The binder covers a surface of Cas4, a CRISPR-associated exonuclease from the TACK group, where helices present tyrosines and positively charged side chains beside a strand and proline-containing loops.

Target sequence: MEQEFITPIHVRDYIFCPALFYHKYVVGLLEPRTEIMLEGSREYLRDESRWMERKTLLNERRIKADRMLFSYPLTSKRYRIHGIADTIFWVNHKMNILEIKYGRSIGPFRDHLYQAAAYALMAEEEFSQPAYKIILFYKTHRKWIERRFTIQLRAYLVKVLERIWEILEGRTIPEPKPKAPCTSCWYRRFCYP

Starting minibinder, 63 residues: MTLTELYFEIMDNVQTAGSKDIEKVKELKEKLKEFKKSGSGNLSDEEYEDMLEVIEERLEELE

Predicted starting complex, target first:
Amino acid sequence: MEQEFITPIHVRDYIFCPALFYHKYVVGLLEPRTEIMLEGSREYLRDESRWMERKTLLNERRIKADRMLFSYPLTSKRYRIHGIADTIFWVNHKMNILEIKYGRSIGPFRDHLYQAAAYALMAEEEFSQPAYKIILFYKTHRKWIERRFTIQLRAYLVKVLERIWEILEGRTIPEPKPKAPCTSCWYRRFCYP
Amino acid sequence: MTLTELYFEIMDNVQTAGSKDIEKVKELKEKLKEFKKSGSGNLSDEEYEDMLEVIEERLEELE
């Protein structure tokens, strides 16, 4: 097995389309990543201007966090996923995930939701407590969207992680299915004769 | 049928649906409505609206 860990971006891409995921990570020319660059997270935690940016955002929302972590590295050996969470914060002892999206976010909300949910799942393992809310902040649009990290969402994410590893380890090949996004998908040429 | 099973069915079958799947998607919409109407214990208004949005957006794209 060449891949030791995946990232929340793998989850996002799988949610978009399992066939796209297969072509991108199994068939594509890019090798799977075997490690994550974590040095930036420690430098980020010492970067006063970026730290204040996150505090300002929470203050604008009238959120009085008991504890905040910024650019925090997370690893789940159980699910073999790792990454750097943008912001983890606690309100009344409830743990929340904040993921900031910098792009022109035209993409599907659910891709971003499950990408951020992967950080929530890893944080639950790290801190041995349930995650409460997942928050997506679309910076260009200044749009704040919250969803609870529900039992259903968690269960489906765990299933997605299992399916991702089945694909990466060669146990399954996802079947392509025609769908509306295929008209704009670069990989469709590999799905249909 | 449990809420988790319905959630999985919707997530697995609706977002990747093509034109040939429209009737199945409509069937899932009715299943969701019946589940909410039944008052089954765990489906919050927020979760219901999120699941319905997944279905409605796909139907709009396909029709």

All structures and outcomes here are computed predictions, not measurements. The starting design is the current lead until another outranks it.

## Position 50

What happens with D50→N, where the binder's aspartate in helix 3 forms a salt bridge with target R147? The design ranks far worse and has no reliable placement on the target. Asparagine is similar in size but neutral, so the charge probably matters.

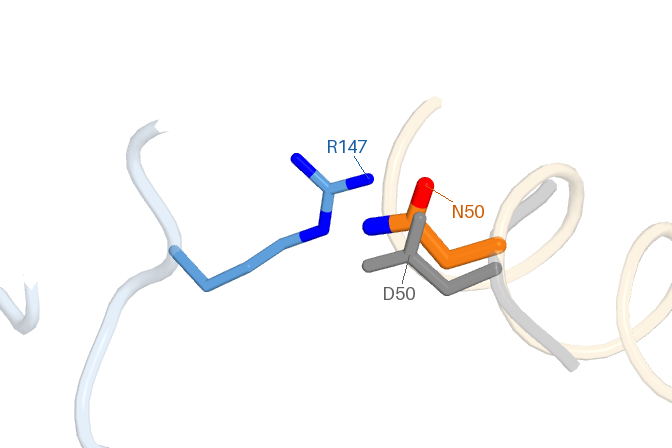
D50→N near target R147, overlaid on the earlier pose, with old side chains gray, new ones orange and target residues blue. In every panel, a dashed line is a polar contact in that particular model; the description keeps to bonds found in a majority of the models.

## Positions 46 and 53

How does E46→R + E53→Y fare, when these helix 3 glutamates only graze target R148 and R147, respectively? It scores far below the lead, with no dependable pose. Losing negative charge beside arginines may be responsible, though neither mutation is tested alone.

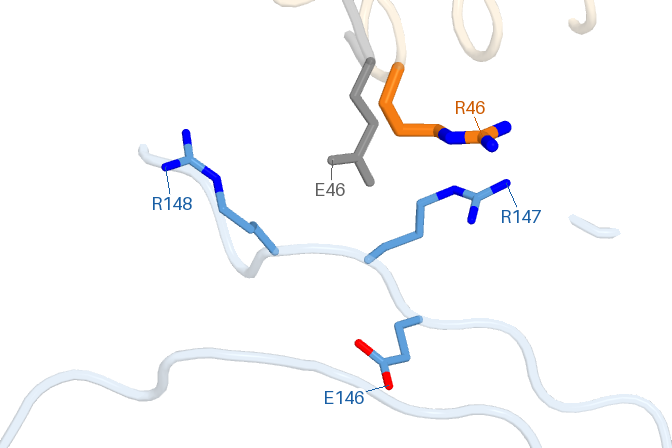
E46→R with target E146, R147 and R148.

## Position 47

Binder E47, in helix 3, lightly brushes target T150 and Q152, so what does E47→I do? The modelled interaction gets weaker. The binder adopts a different pose, with I47 against target Q129. The polar glutamate may help favor the original placement.

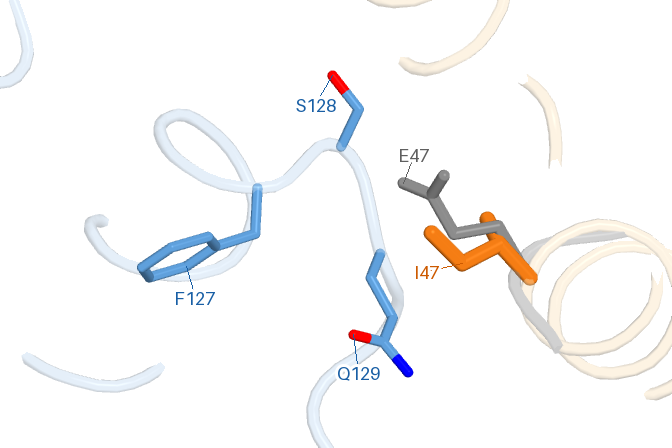
E47→I with target F127, S128 and Q129, the old binder overlaid on the new pose.

## The aromatic pair

In binder helix 1, Y7 hydrogen-bonds to target Y114 and lies against Q152, L153 and Y156, while F8 rests on target A155, Y156 and K159. What comes of Y7→M + F8→W? It ranks far worse, and its position is uncertain. Methionine lacks the ring and hydroxyl, and tryptophan may be too bulky, but their effects cannot be separated.

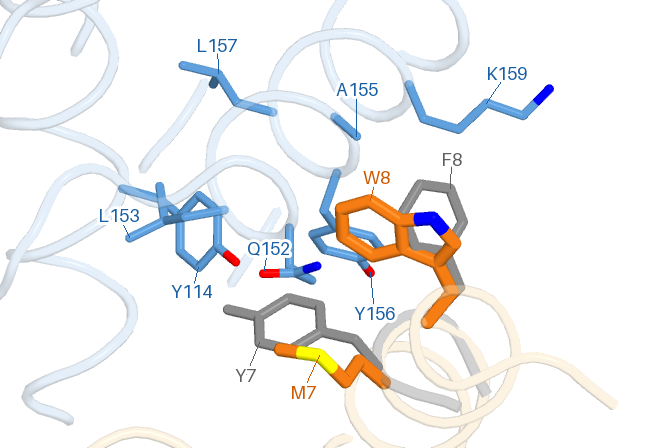
Y7→M + F8→W overlaid on the earlier pose, with target residues including Y114, Y156 and K159.

## Two aspartates

What about D12→E + D50→E? Binder D12, in helix 1, touches and hydrogen-bonds to target Y156 and pairs with R163, while binder D50 pairs with target R147.

The design scores below the lead. E12 keeps the salt bridge and packing but loses the hydrogen bond. E50 leaves R147 and only skims target R110, L113 and Y114, and binder G18 loses its backbone bond to target P178. Side-chain length seems to matter at one or both positions.

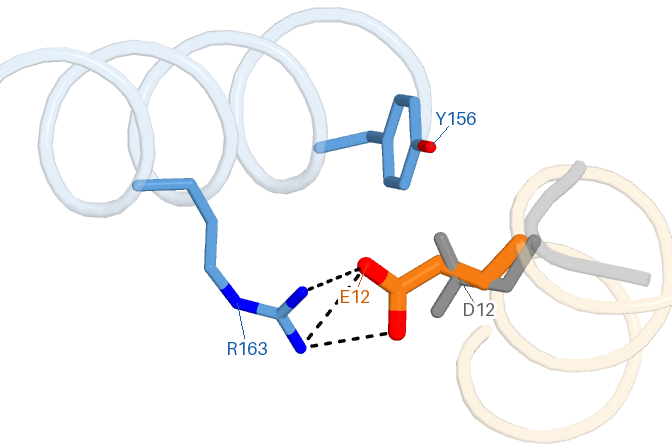
D12→E with target Y156 and R163.

## Positions 7 and 54

What follows from Y7→L + V54→A, given binder Y7's bond to target Y114 and binder V54's contact with target R110? The modelled interaction gets much weaker, and no trustworthy pose emerges. Both replacements are smaller and leucine has no hydroxyl, so either could be responsible.

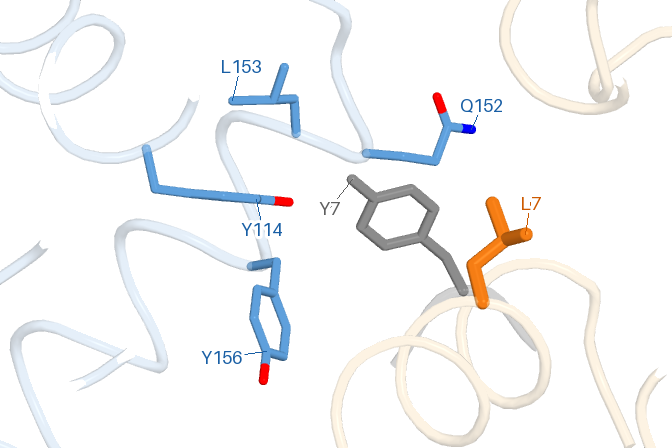
Y7→L with target Y114, Q152, L153 and Y156.

## Position 17

Binder A17 sits in the loop after helix 1, just reaching target P178, K179 and A180. How does A17→P rank? Far worse, with no clear placement. Proline restricts the backbone and removes its amide hydrogen, which may exclude a useful loop shape.

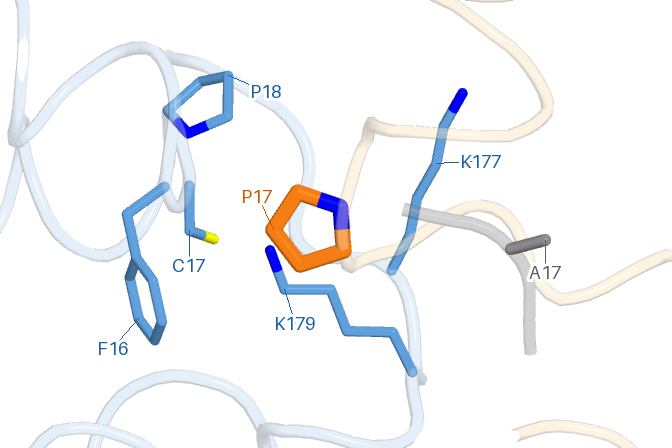
A17→P overlaid on the earlier pose, with target F16, C17, P18, K177 and K179.

## Facing the arginines

What does D50→N + V54→K do, where binder D50 pairs with target R147 and V54 leans on target R110? It scores far below the lead and cannot be placed reliably. D50→N does this by itself, so the lysine's effect is unknown.

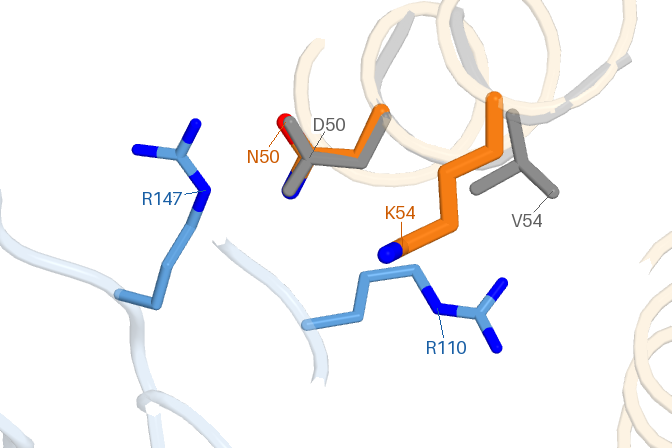
D50→N + V54→K overlaid on the earlier pose, with target R110 and R147.

## Alanine at 47

How does E47→A affect the design, given the glutamate's faint contact with target T150 and Q152? It ranks far worse, and the pose is unresolved. Both nonpolar replacements suggest that this glutamate's charge or polarity matters more than its sparse contacts indicate.

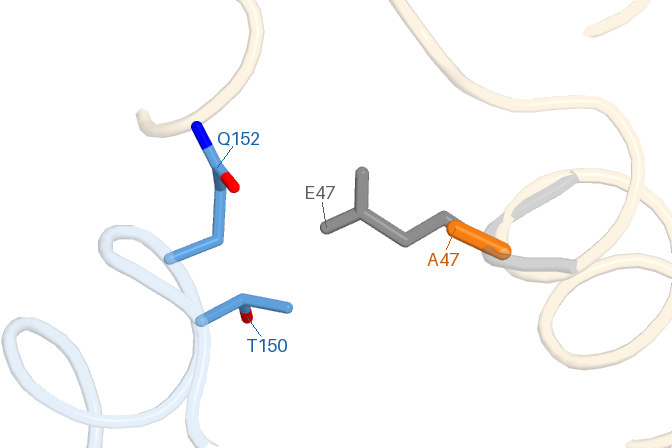
E47→A overlaid on the earlier pose, with target T150 and Q152.

## Positions 8 and 15

Binder F8 lies against target A155, Y156 and K159, and the binder's loop residue Q15 against target R110. What results from F8→Y + Q15→L? The modelled interaction gets much weaker, without a credible pose. An added hydroxyl might fit poorly at 8, or position 15 might need a polar group.

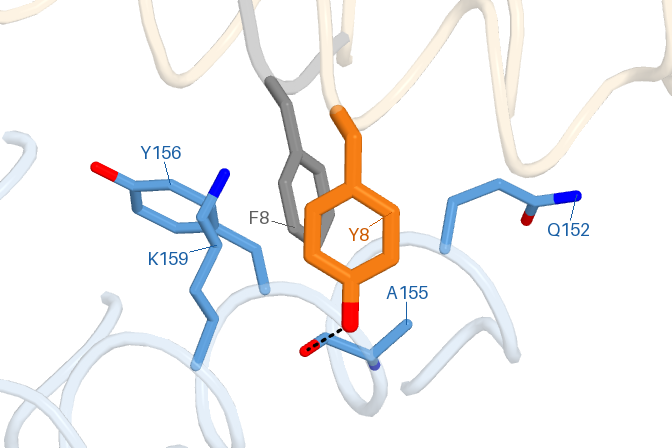
F8→Y with target Q152, A155, Y156 and K159.

## Position 58

What happens with R58→M, where the helix 3 arginine makes glancing contact with target K179, A180 and P181? The design scores far below the lead and has no settled position. Such light contacts do not explain the loss.

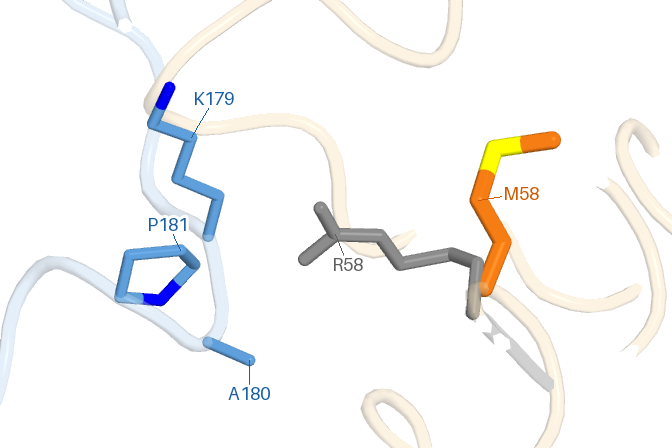
R58→M overlaid on the earlier pose, with target K179, A180 and P181.

## Position 18

Binder G18 shares a backbone hydrogen bond with target P178, so how does G18→L fare? It ranks worse. L18 rests against P178 without that bond. Binder E46 gains a salt bridge to target R147 and binder E47 a hydrogen bond to target T150, but these apparently do not compensate. The loop may need glycine's flexibility.

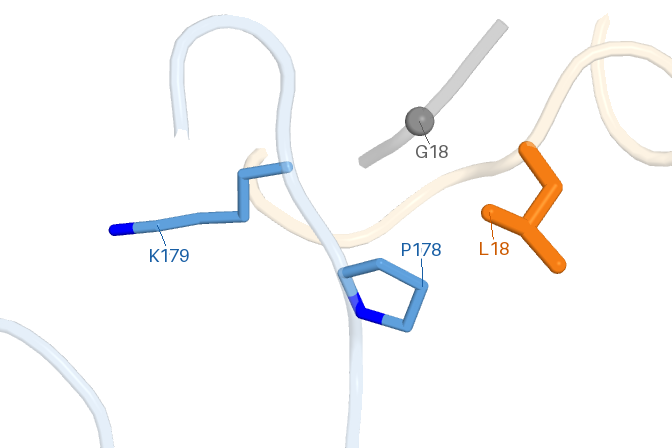
G18→L with target P178 and K179.

## Positions 7 and 50

What comes of Y7→F + D50→E, where binder Y7 bonds to target Y114 and binder D50 to target R147? The modelled interaction gets weaker. F7 still meets target Q152 and Y156, but loses the Y114 bond and the L153 contact. E50 merely grazes target L113, and binder G18's backbone bond disappears. Both designs with E50 lose the R147 bridge, suggesting that aspartate's length suits it.

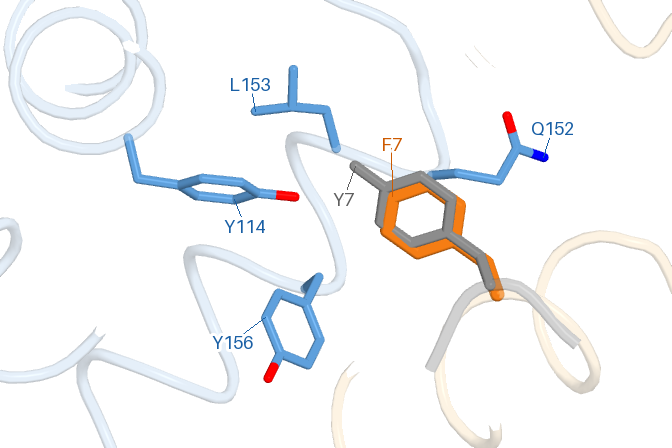
Y7→F with target Y114, Q152, L153 and Y156.

## Positions 17 and 19

In the binder's loop, A17 brushes target P178, K179 and A180, while S19 has no lasting contact. What does A17→G + S19→T do?

It ranks far better and becomes the current lead. The pose shifts, and the backbones of binder T16 and G17 both hydrogen-bond to that of target F16. Binder V14's backbone bonds to target R110, and binder Q15 settles against target P18. The binder gives up G18's bond to P178 and V54's contact with R110.

Glycine may let the loop bend into this arrangement. T19 has no steady partner but could also shape the loop, so the credit belongs to the pair.

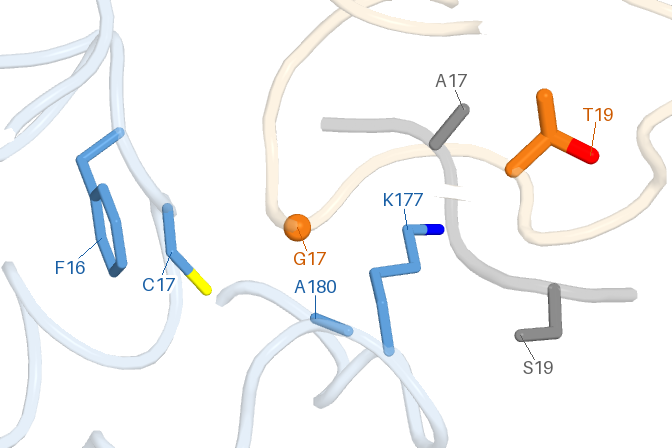
A17→G + S19→T with target F16, C17, K177 and A180, the old binder overlaid on the new pose.

## Position 15

With binder Q15 now against target P18, how does Q15→D fare? It scores far below the current lead. The pose shifts, and D15 forms salt bridges with target R110 and K177. Other charge pairs appear too, but binder M11 leaves target Y114, binder D12 stops resting on target Y156, and V14's backbone bond is lost. The new attractions seem to pull the binder out of a better fit.

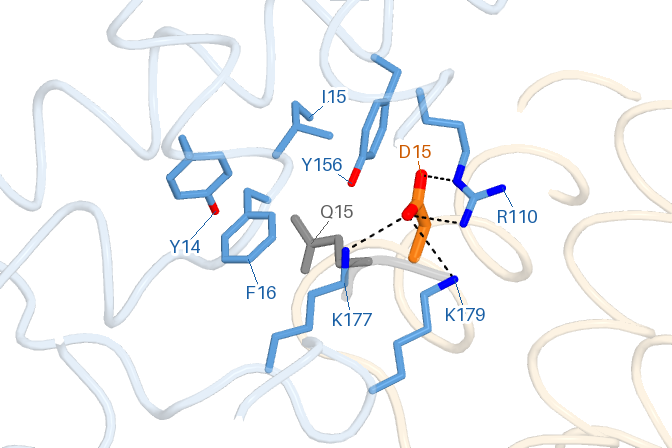
Q15→D with target residues including F16, R110, K177 and K179.

## Position 60

What happens with E60→K, at a helix 3 position without steady target contact? The modelled interaction gets stronger, and this becomes the current lead, keeping G17 and T19. K60 has no steady partner either, so direct contacts do not explain the gain.

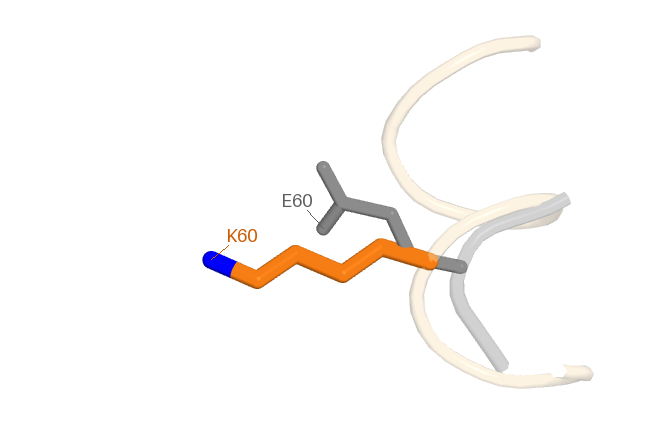
E60→K, with no target residue close enough to draw.

## Position 15 alongside K60

In this lead, binder Q15 touches target P18 and hydrogen-bonds to the backbone of target Y14. What does Q15→D do here? It ranks far worse. D15 pairs with target R110 and the pose shifts. Binder T16 gains a bond to target Y156 and V54 returns to R110, but M11's contact with Y114 and the backbone bonds of V14 and T16 are lost. Again, a salt bridge appears to cost a better arrangement.

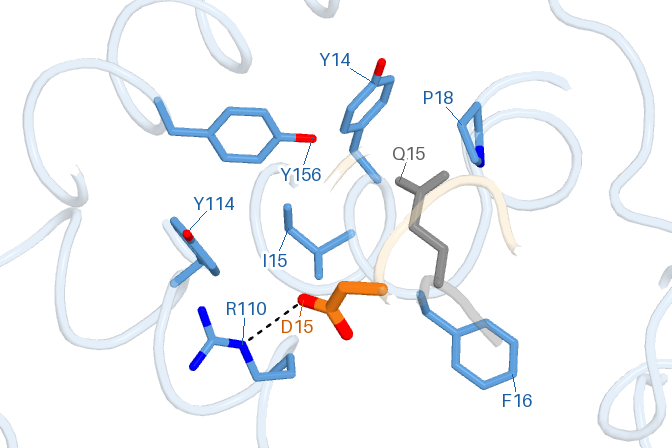
Q15→D with target residues including Y14, P18, R110 and Y114.

## What the predictions favor

The best design carries A17→G + S19→T + E60→K. It ranks far better than the start, and its interface is confidently predicted.

Final sequence: MTLTELYFEIMDNVQTGGTKDIEKVKELKEKLKEFKKSGSGNLSDEEYEDMLEVIEERLKELE

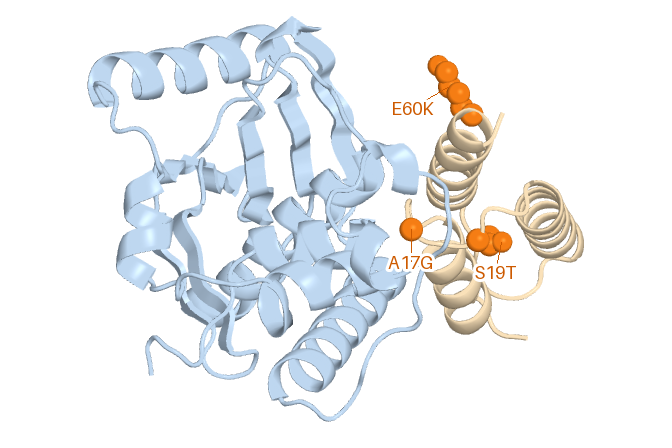
The final complex, with the target pale blue, the binder pale orange and changed side chains as orange spheres.

In binder helix 1, the predictions favor Y7, F8 and M11 around target Y156, with Y7 bonding to target Y114 and the short acid D12 reaching target Y156 and R163. Positions 7, 8 and 12 are changed only alongside other mutations and M11 never is, so their individual importance is inferred.

In the binder's loop, they favor neutral, polar Q15 and the G17 and T19 pair, with the backbone bonding to target F16. G18 is preferred to leucine in the starting design.

In helix 3, they favor acids facing the target's arginines: E46 with R148, D50 and E53 with R147, and E57 and E61 with R110. Binder E47 bonds to target T150. K60 is favored for unclear reasons, and binder R58 remains despite the like charge of nearby target R110.

The predictions argue against neutralizing D50, nonpolar residues at 47, proline at 17, methionine at 58 and aspartate at 15, where new salt bridges come at the expense of packing and backbone bonds.